# Minibinder substitutions against a Nocardia putative restriction endonuclease domain-containing protein

Target sequence, possibly a single domain of the protein: MSLHNELVEIAAAMDVPEGFRADAKGDVIVVSPQRSAHWHAIFDIAFRIRVKAPGLRIESDVKVAGTGKNDKAPDISIFHINSELHASKALTFVEIVSNSSRETDYIDKPGICAAAGVPEYLIVDPEREVWTLHTEPTSVGYQTVVTEPISAPVEIAGVRVDLG

Starting binder, 72 residues: PSKKALHVVESAKKVLEDRGNEVLDIRVKSRILTDEFQLRLADGRAMVIDVAYFPGGYIYAEISLVPASEVN

Predicted starting complex, target first:
């Protein structure tokens, strides 16, 4: 029996907490909340960062001060562990694209985040299967913008993460 | 460790034992907002359960099976 098939059988037999699911994915079992695909993408990314950099504060859908006239609540925002939630203290913002957020994430937010001084603004686009990383913020935008396939590793918050 | 994390560990242990694989020992390595549980198995492997904790009482866990020599 292959390791994957063994893990499929174990996952299927597990009793998990209410509101959670267990799935065999490659050579691991993932236990995660039963949430929309969008929320699963958020948790997966947050997990990958957390295990490599446990001393970081990772927030999801929480308003961050200093992001313009109306405070923005990025899908993921990353800070040092004891930081206040202010754009001047942010390490990274991450947005995971949905059909309803595409224009906002790609067109509107880069300028806003750069003007707020956010060092890294990452767009993860599951539909297009790419990520786009914006770095080197100025008052008029980010000076470096790199797009790669989602299978390529990305460096954010000082850690190299695999998104796909 | 949270109640949800311990629930996952106990469930994994029960499944392994129901499959005839005795869990000999459980060790926990705790870090800020993470716990790593290492279940040492009679078959010479270890089940590693890496748990990350998030606001709202959510957890996200990854479970792997590796040779026991790879854990410490």
């Amino acid at each position: 029996m292959s390791l994957h098939n063994e893990l499929v059988e174990i996952a299927a037999a597990m009793d998990v907490p209410e509101g959670f699911r267990a799935d065999a994915k490659g050579d691991v079992i993932v236990v995660s909340p039963q949430r929309s695909a969008h929320w699963h993408a958020i948790f997966d990314i947050a997990f990958r960062i957390r295990v490599k950099a446990p001393g970081l504060r990772i927030e999801s859908d929480v308003k961050v001060a200093g992001t313009g006239k109306n405070d923005k609540a990025p899908d993921i925002s990353i800070f040092h562990i004891n930081s206040e939630l202010h754009a001047s203290k942010a390490l990274t913002f991450v947005e995971i694209v949905s059909n309803s957020s595409r224009e906002t994430d790609y067109i509107d937010k880069p300028g806003i985040c750069a003007a707020a001084g956010v060092p890294e603004y990452l767009i993860v686009d599951p539909e297009r299967e790419v990520w786009t990383l914006h770095t080197e913020p100025t008052s008029v935008g980010y000076q470096t913008v790199v797009t790669e396939p989602i299978s390529a590793p990305v460096e954010i918050a000082g850690v190299r993460v695999d998104l796909g | 460790p949270s109640k949800k994390a311990l629930h996952v560990v106990e469930s994994a242990k029960k499944v392994l034992e129901d499959r005839g694989n005795e869990v000999l020992d459980i060790r926990v390595k705790s870090r800020i907002l993470t716990d790593e549980f290492q279940l040492r198995l009679a078959d010479g492997r270890a089940m590693v359960i890496d748990v990350a904790y998030f606001p709202g009482g959510y957890i996200y866990a990854e479970i792997s099976l590796v040779p026991a020599s790879e854990v410490n």

The site combines a strand, helices and a loop. Binder strand 4 pairs with the target strand running through Ile29 and Val31, while strand 3 lies against the target helix bearing Phe43, Phe47 and Arg50. Binder helix 1 covers target Ile10 and the loop from Met14 to Pro17.

Every structure here is computed, and every binding outcome is inferred from those models without measurement. Each round modifies the incumbent, the best design so far, and is compared with it.

## Round 1: p.Arg19Glu/p.Tyr60Asp/p.Ile63Val

Binder Arg19, in helix 1, forms a salt bridge with target Glu9. On strand 4, Tyr60 lies against target Val30, Ser32, Phe43 and Phe47 and hydrogen-bonds to Asp44, while Ile63 touches Met14 and Ile29.

With these substitutions, the binder may well bind less avidly, the models suggest, so the incumbent stays. Glu19 has no stable partner, Asp60 only grazes the target, and Val63 loses Met14. Stripping a ring from a largely hydrophobic patch probably contributes.

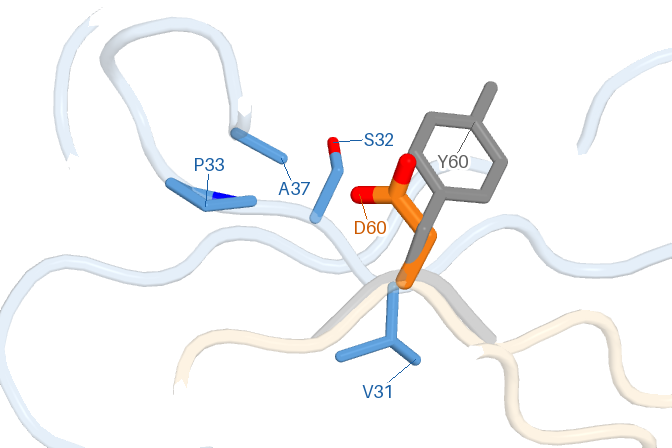
Binder p.Tyr60Asp (old side chain gray, new orange) near target Val31, Ser32 and Pro33 (blue), with the old binder overlaid on the new pose. The close-ups each come from a single predicted structure, whose polar contacts are dashed; the discussion ignores those that don't recur across predictions.

## Round 2: p.Pro55Ile/p.Glu62Ala/p.Leu65Met

Binder Pro55, on strand 3, has no lasting contact. On strand 4, Glu62 touches target Val28 and Phe47, and Leu65 touches Leu3 and Leu7.

Afterward, predicted affinity is about the same, and nothing is kept. Ile55 brushes target Glu59, Ala62 retains Phe47, and Met65 retains Leu3. The contacts with Val28 and Leu7 seem dispensable here.

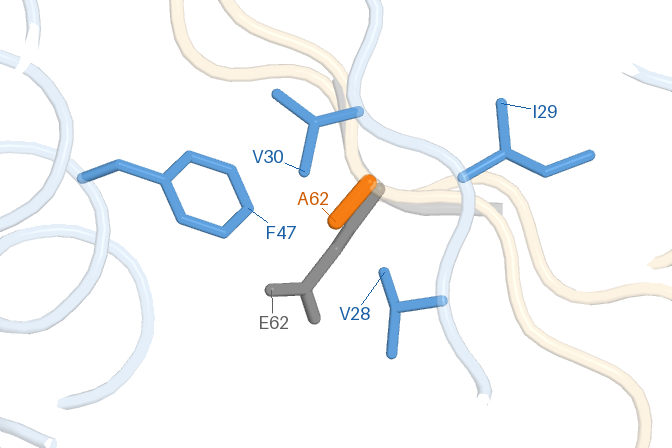
Binder p.Glu62Ala beside target Val28 and Phe47.

## Round 3: p.Val15Tyr/p.Tyr60Asn/p.Ala61Phe

Binder Val15, in helix 1, touches target Ile10, Ala13 and Met14. Tyr60 rests on target Phe43 and Phe47, and Ala61 pairs with the Val31 backbone.

The computed verdict is a decline from the incumbent. Phe61 adds packing on target Phe20 and Val31, but Asn60 makes only glancing contact, Tyr15 loses Met14, and the Arg19 salt bridge disappears. The added ring apparently cannot offset these losses.

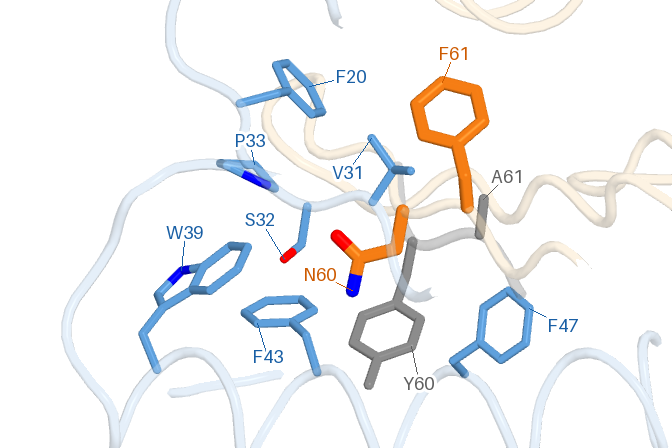
Binder p.Tyr60Asn/p.Ala61Phe among target Phe20, Val31, Phe43 and Phe47.

## Round 4: p.His7Ile/p.Glu62Trp/p.Leu65Gly

Binder His7, in helix 1, hydrogen-bonds to target Asp15. Glu62 touches target Val28 and Phe47, and Leu65 covers Leu3 and Leu7.

With these changes, the modelled binder may well hold less tightly. Trp62 adds target Arg48, but Ile7 cannot hydrogen-bond through its side chain and Gly65 loses its contacts. Binder Arg45 and Met47 also release target Glu6 and Ile10, suggesting that this edge of the interface shifts.

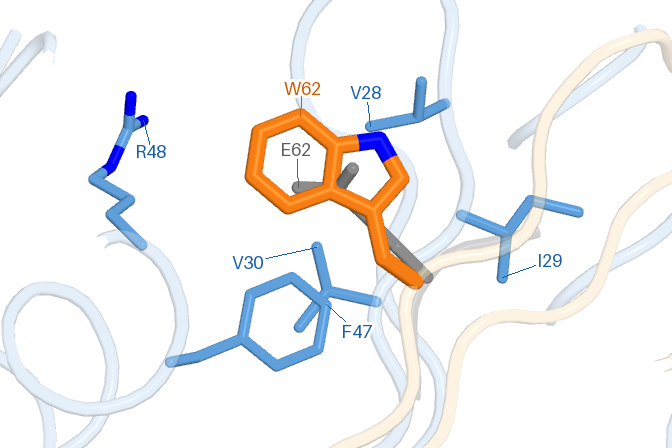
Binder p.Glu62Trp beside target Val28, Phe47 and Arg48.

## Round 5: p.Ser11Val/p.Phe54Met/p.Tyr60Pro

Binder Ser11, in helix 1, hydrogen-bonds to the target Asp15 backbone. Phe54, on strand 3, touches target Phe43 and Ala46, next to the patch under Tyr60.

Predicted affinity is then far lower. Val11 loses the hydrogen bond, Met54 trades Phe43 for Phe47, and Pro60 keeps only Phe43. Both rings are gone, and proline, lacking an amide hydrogen, may also distort the pairing strand.

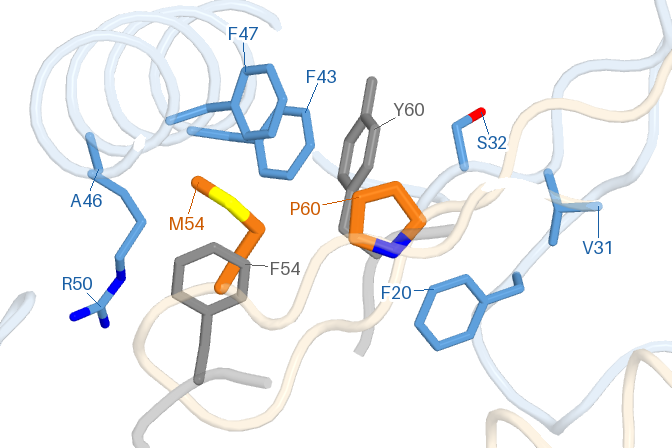
Binder p.Tyr60Pro/p.Phe54Met near target Val31, Phe43, Ala46 and Phe47.

## Round 6: p.Tyr58Asp/p.Tyr60Phe/p.Leu65Met

All of these lie on binder strand 4. Tyr58 touches target Pro33 and hydrogen-bonds to Arg35, Tyr60 hydrogen-bonds to Asp44, and Leu65 touches Leu3 and Leu7.

The prediction shows no real departure from the incumbent, which stays. Asp58 forms a salt bridge with target Arg35 and touches Trp39, while Met65 keeps Leu3. Phe60 preserves the tyrosine's packing, which likely explains why it is tolerated.

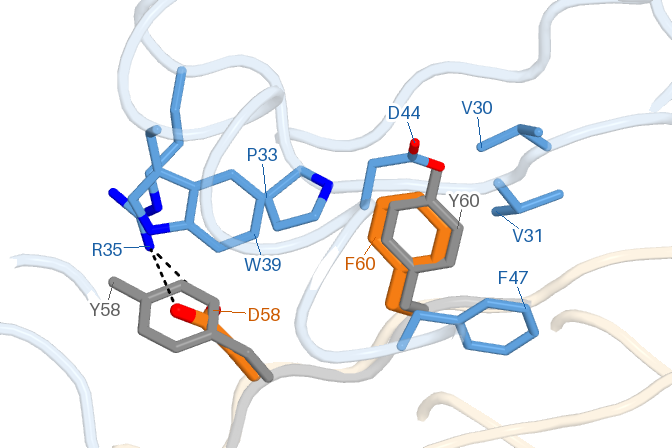
Binder p.Tyr60Phe/p.Tyr58Asp near target Arg35, Trp39, Asp44 and Phe47.

## Round 7: p.His7Arg

Binder His7 hydrogen-bonds to the side chain and backbone of target Asp15 and rests on Val16 and Pro17.

With arginine, the binder is expected to bind much as before, and His7 stays. Arg7 forms a salt bridge with Asp15 and a hydrogen bond to the Val16 backbone, apparently an even exchange of polar contacts.

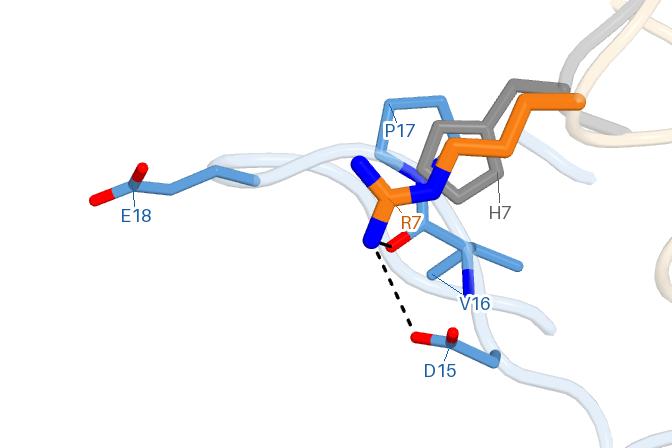
Binder p.His7Arg beside target Asp15, Val16 and Pro17.

## Round 8: p.Tyr60Phe

This substitution removes only the hydroxyl of binder Tyr60, which hydrogen-bonds to target Asp44.

After it, computed affinity is essentially unchanged, and Tyr60 stays. Phe60 still lies against target Val30, Ser32, Phe43, Asp44 and Phe47. The ring therefore appears to do the work, with little help from the hydrogen bond.

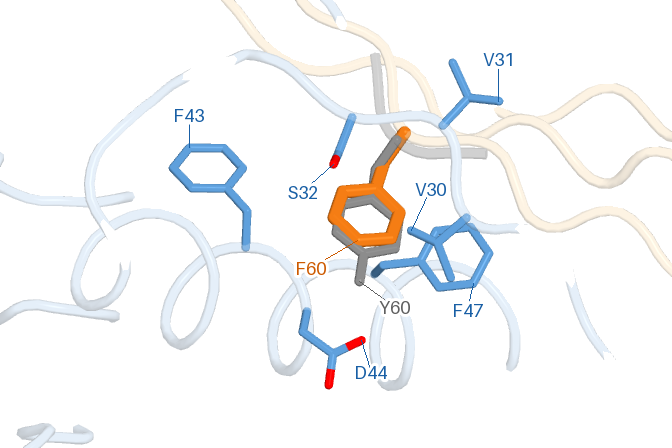
Binder p.Tyr60Phe among target Val30, Phe43, Asp44 and Phe47.

## Round 9: p.Ala5Val/p.His7Gln/p.Val8Ile

In binder helix 1, Ala5 has no stable contact, His7 bonds to target Asp15, and Val8 touches Pro17 and Val31.

The predicted result improves on the incumbent and replaces it. Gln7 hydrogen-bonds to the backbone of target Asp15 and Val16, Ile8 keeps the valine's partners, and Val5 stays off the interface. Binder Tyr58 also moves from target Pro33 and Arg35 to Trp39. Glutamine's fit to the loop or isoleucine's extra bulk could help, but neither is isolated.

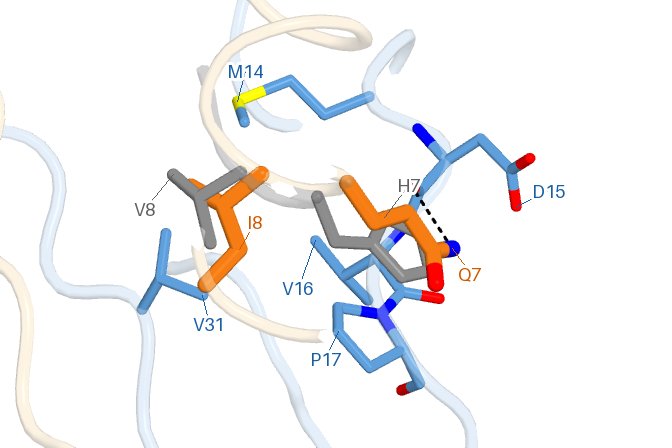
Binder p.His7Gln/p.Val8Ile near target Asp15, Val16, Pro17 and Val31.

## Round 10: p.Arg45Lys/p.Ala52Leu/p.Ser64Ile

On binder strand 3, Arg45 forms a salt bridge with target Glu6, and Ala52 sits against Phe47 and Arg50. Ser64, on strand 4, grazes target Asp27 and Val28.

With this set, the predicted complex may well be weaker. Lys45 keeps the bridge and Ile64 packs against Val28, but Leu52 loses its contacts, and binder Thr34 and Tyr53 release target Arg50. Leucine may be too large for this close approach to the helix.

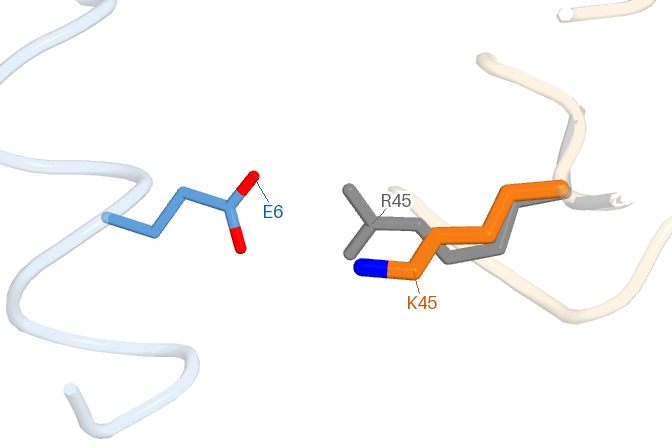
Binder p.Arg45Lys beside target Glu6, with the old binder overlaid on the new pose.

## Round 11: p.Arg31Glu/p.Phe54Ala/p.Ala61Glu

Binder Arg31, on strand 1, touches target Pro54. Phe54 now covers target Phe43, Ala46 and Arg50, and Ala61 pairs with Val31.

Modelled affinity falls sharply. Glu31 and Ala54 make no lasting contact, and Gln7 loses its hydrogen bonds. Glu61 keeps the backbone pairing but brings a charge beside hydrophobic Val31. That and the missing ring are plausible causes.

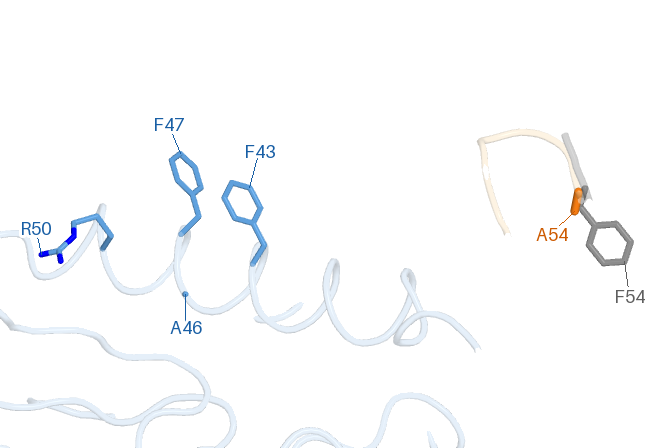
Binder p.Phe54Ala near target Phe43, Ala46, Phe47 and Arg50.

## Round 12: p.Glu62Arg

In the incumbent, binder Glu62 touches target Val28 and Phe47 and forms a salt bridge with Arg48.

The prediction is level with the incumbent, so Glu62 stays. Arg62 keeps the packing while placing a positive charge near Arg48. Since reversing the charge changes so little, the bridge probably contributes little.

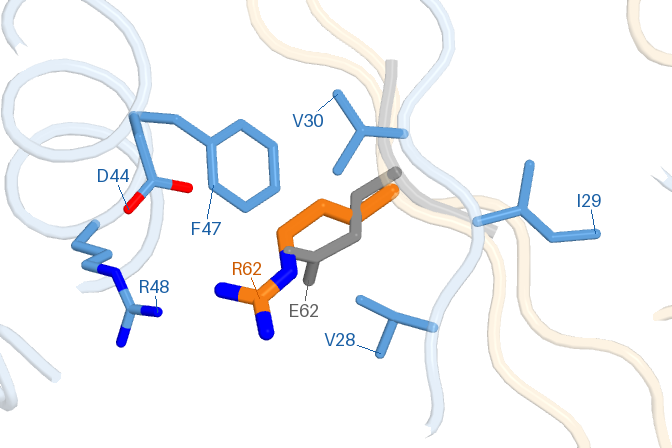
Binder p.Glu62Arg near target Val28, Phe47 and Arg48.

## Round 13: p.Leu33Asn

Binder Leu33, in the loop between strands 1 and 2, rests against target Arg50.

With asparagine, the binder is predicted to bind more avidly and becomes the incumbent. Asn33 keeps the Arg50 contact and adds a hydrogen bond to the target Pro54 backbone. Leucine's side chain cannot make that bond, so it is the likely source of the gain.

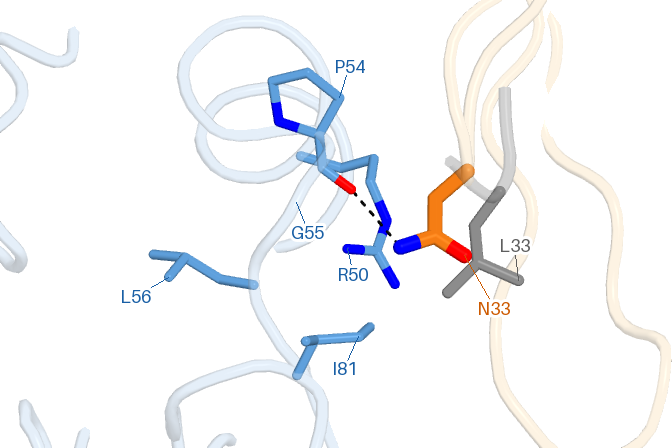
Binder p.Leu33Asn beside target Arg50, Pro54 and Gly55.

## Round 14: p.Asn33Tyr/p.Arg45Lys/p.Tyr58His

Binder Asn33 bonds to the target Pro54 backbone, Arg45 pairs with Glu6, and Tyr58 touches Trp39.

After these substitutions, predicted affinity is lower. Lys45 and His58 keep their partners, while Tyr33 still touches target Arg50 but lacks the Pro54 bond. That loss is the clearest suspect.

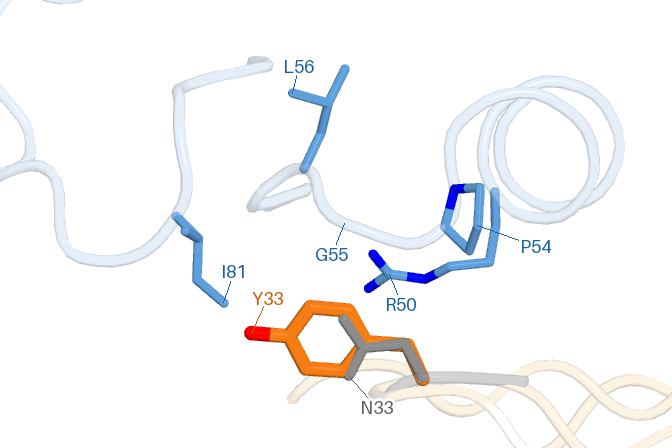
Binder p.Asn33Tyr beside target Arg50, Pro54 and Gly55.

## Round 15: p.Tyr58Leu/p.Ala61Val/p.Glu62Arg

On binder strand 4, Tyr58 touches target Trp39, Ala61 pairs with the Val31 backbone, and Glu62 touches Val28 and Phe47.

The computed outcome is an improvement, and this design takes over. Leu58 reaches both target Trp39 and Phe43, and Val61 adds packing on Val31. Arg62 forms a salt bridge with target Asp44, which loses its bond to Tyr60. Because p.Glu62Arg alone was neutral, the hydrophobic additions are likelier contributors, though the changes may cooperate.

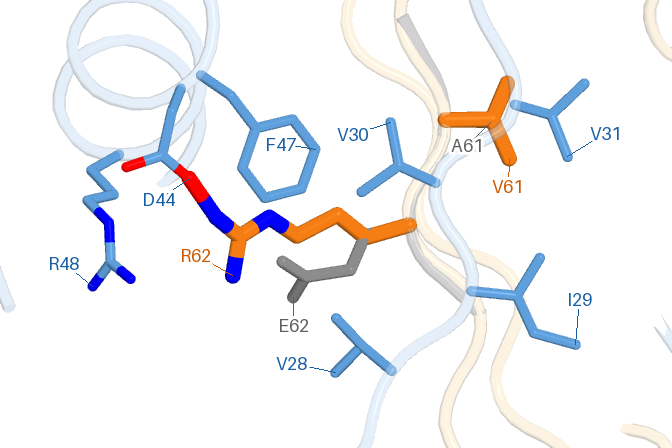
Binder p.Glu62Arg/p.Ala61Val near target Val31, Asp44, Phe47 and Arg48.

## Round 16: p.Ala12Lys/p.Arg31Ser/p.Ala52Pro

Binder Ala12, in helix 1, grazes target Met14. Arg31 touches target Pro54, and Ala52 sits against Phe47 and Arg50.

With these, the binder may well bind far less avidly, according to the prediction. The complex cannot be modelled reliably, so contacts offer no explanation. Proline could disrupt strand 3, but that is conjecture.

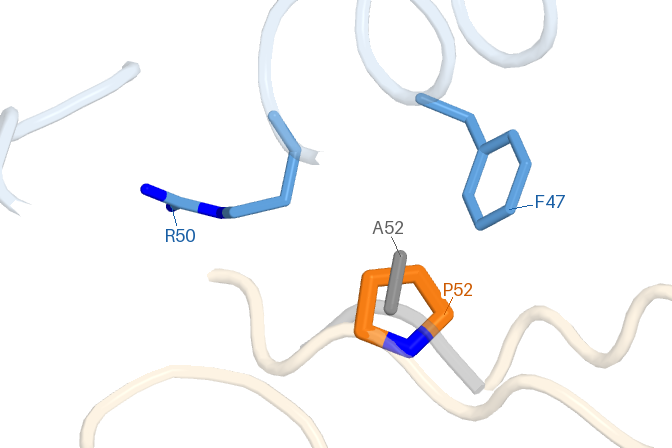
Binder p.Ala52Pro with target Phe47 and Arg50.

## Round 17: p.Leu16Val/p.Phe54Asn/p.Leu58Ile

Binder Leu16, in helix 1, brushes target Ile10. Phe54 spans target Phe43, Ala46, Arg50 and Ile58, and binder Leu58 touches Trp39 and Phe43.

Predicted affinity is much lower afterward. Val16 and Ile58 of the binder keep their contacts, whereas Asn54 retains only target Phe43, and Tyr53 loses its bond to Arg50. A small polar group probably cannot replace the ring's broad hydrophobic surface.

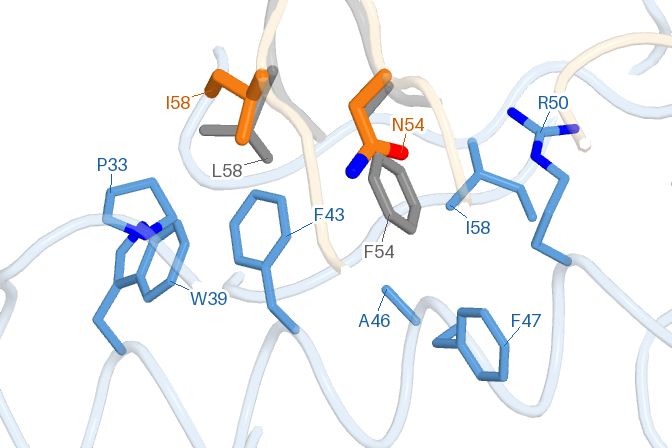
Binder p.Phe54Asn/p.Leu58Ile near target Trp39, Phe43, Ala46 and Arg50.

## Round 18: p.Asn33Ser/p.Tyr53Val/p.Leu58Gln

Binder Asn33 bonds to target Pro54, the backbone of Tyr53 on strand 3 bonds to Arg50, and Leu58 covers Trp39 and Phe43.

The models show a large decline from the incumbent. Ser33 gains a backbone bond to Arg50 but lacks the Pro54 bond, while Val53 and Gln58 only skim the target. Binder Thr34 and Ala52 also leave Arg50, suggesting that this flank loosens as a whole.

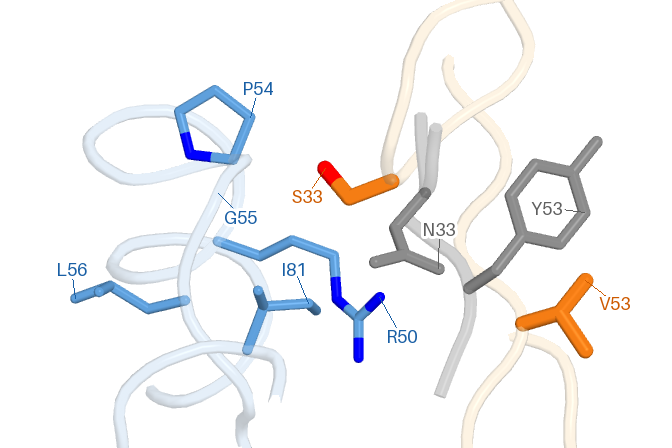
Binder p.Asn33Ser/p.Tyr53Val near target Arg50 and Pro54.

## The final design

The best design comes from round 15 and carries p.Ala5Val/p.His7Gln/p.Val8Ile/p.Leu33Asn/p.Tyr58Leu/p.Ala61Val/p.Glu62Arg. Its interface is confidently modelled, and its predicted binding is far better than that of the starting design.

Final sequence: PSKKVLQIVESAKKVLEDRGNEVLDIRVKSRINTDEFQLRLADGRAMVIDVAYFPGGLIYVRISLVPASEVN

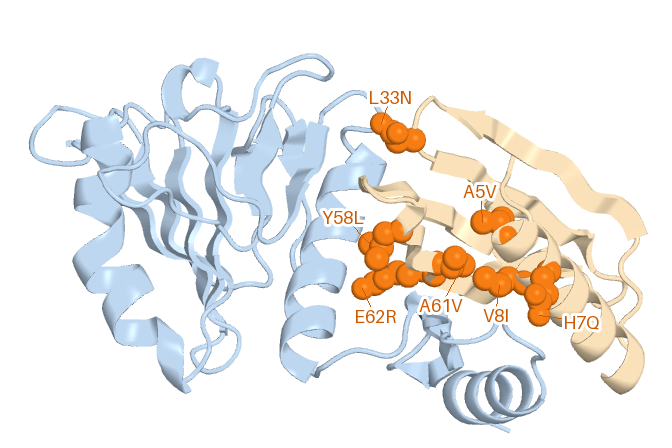
The final complex, with the target pale blue, the binder pale orange and side chains that differ from the start as orange spheres.

## What this target wants from a binder

The predictions favor aromatic rings at binder positions 54 and 60, against the target helix bearing Phe43 and Phe47. Tyrosine and phenylalanine serve equally at 60. They also favor backbone pairing from 61 and 63 to target Val31 and Ile29, with valine at 61, leucine at 58 beside target Trp39, and a small alanine at 52.

Around this core, the favored polar contacts reach the target backbone: Asn33 to Pro54, Gln7 and Ser11 to the Asp15–Val16 loop. Asn33 is the only gain isolated by a single substitution. Arg19 and Arg45 complement target Glu9 and Glu6, while position 62 accepts either charge and 65 accepts leucine or methionine.

The models argue against losing either ring, placing proline at 52 or 60, enlarging 52, charging 61, or giving up the Asn33 bond. These warnings come from combined substitutions, so each individual cost remains uncertain.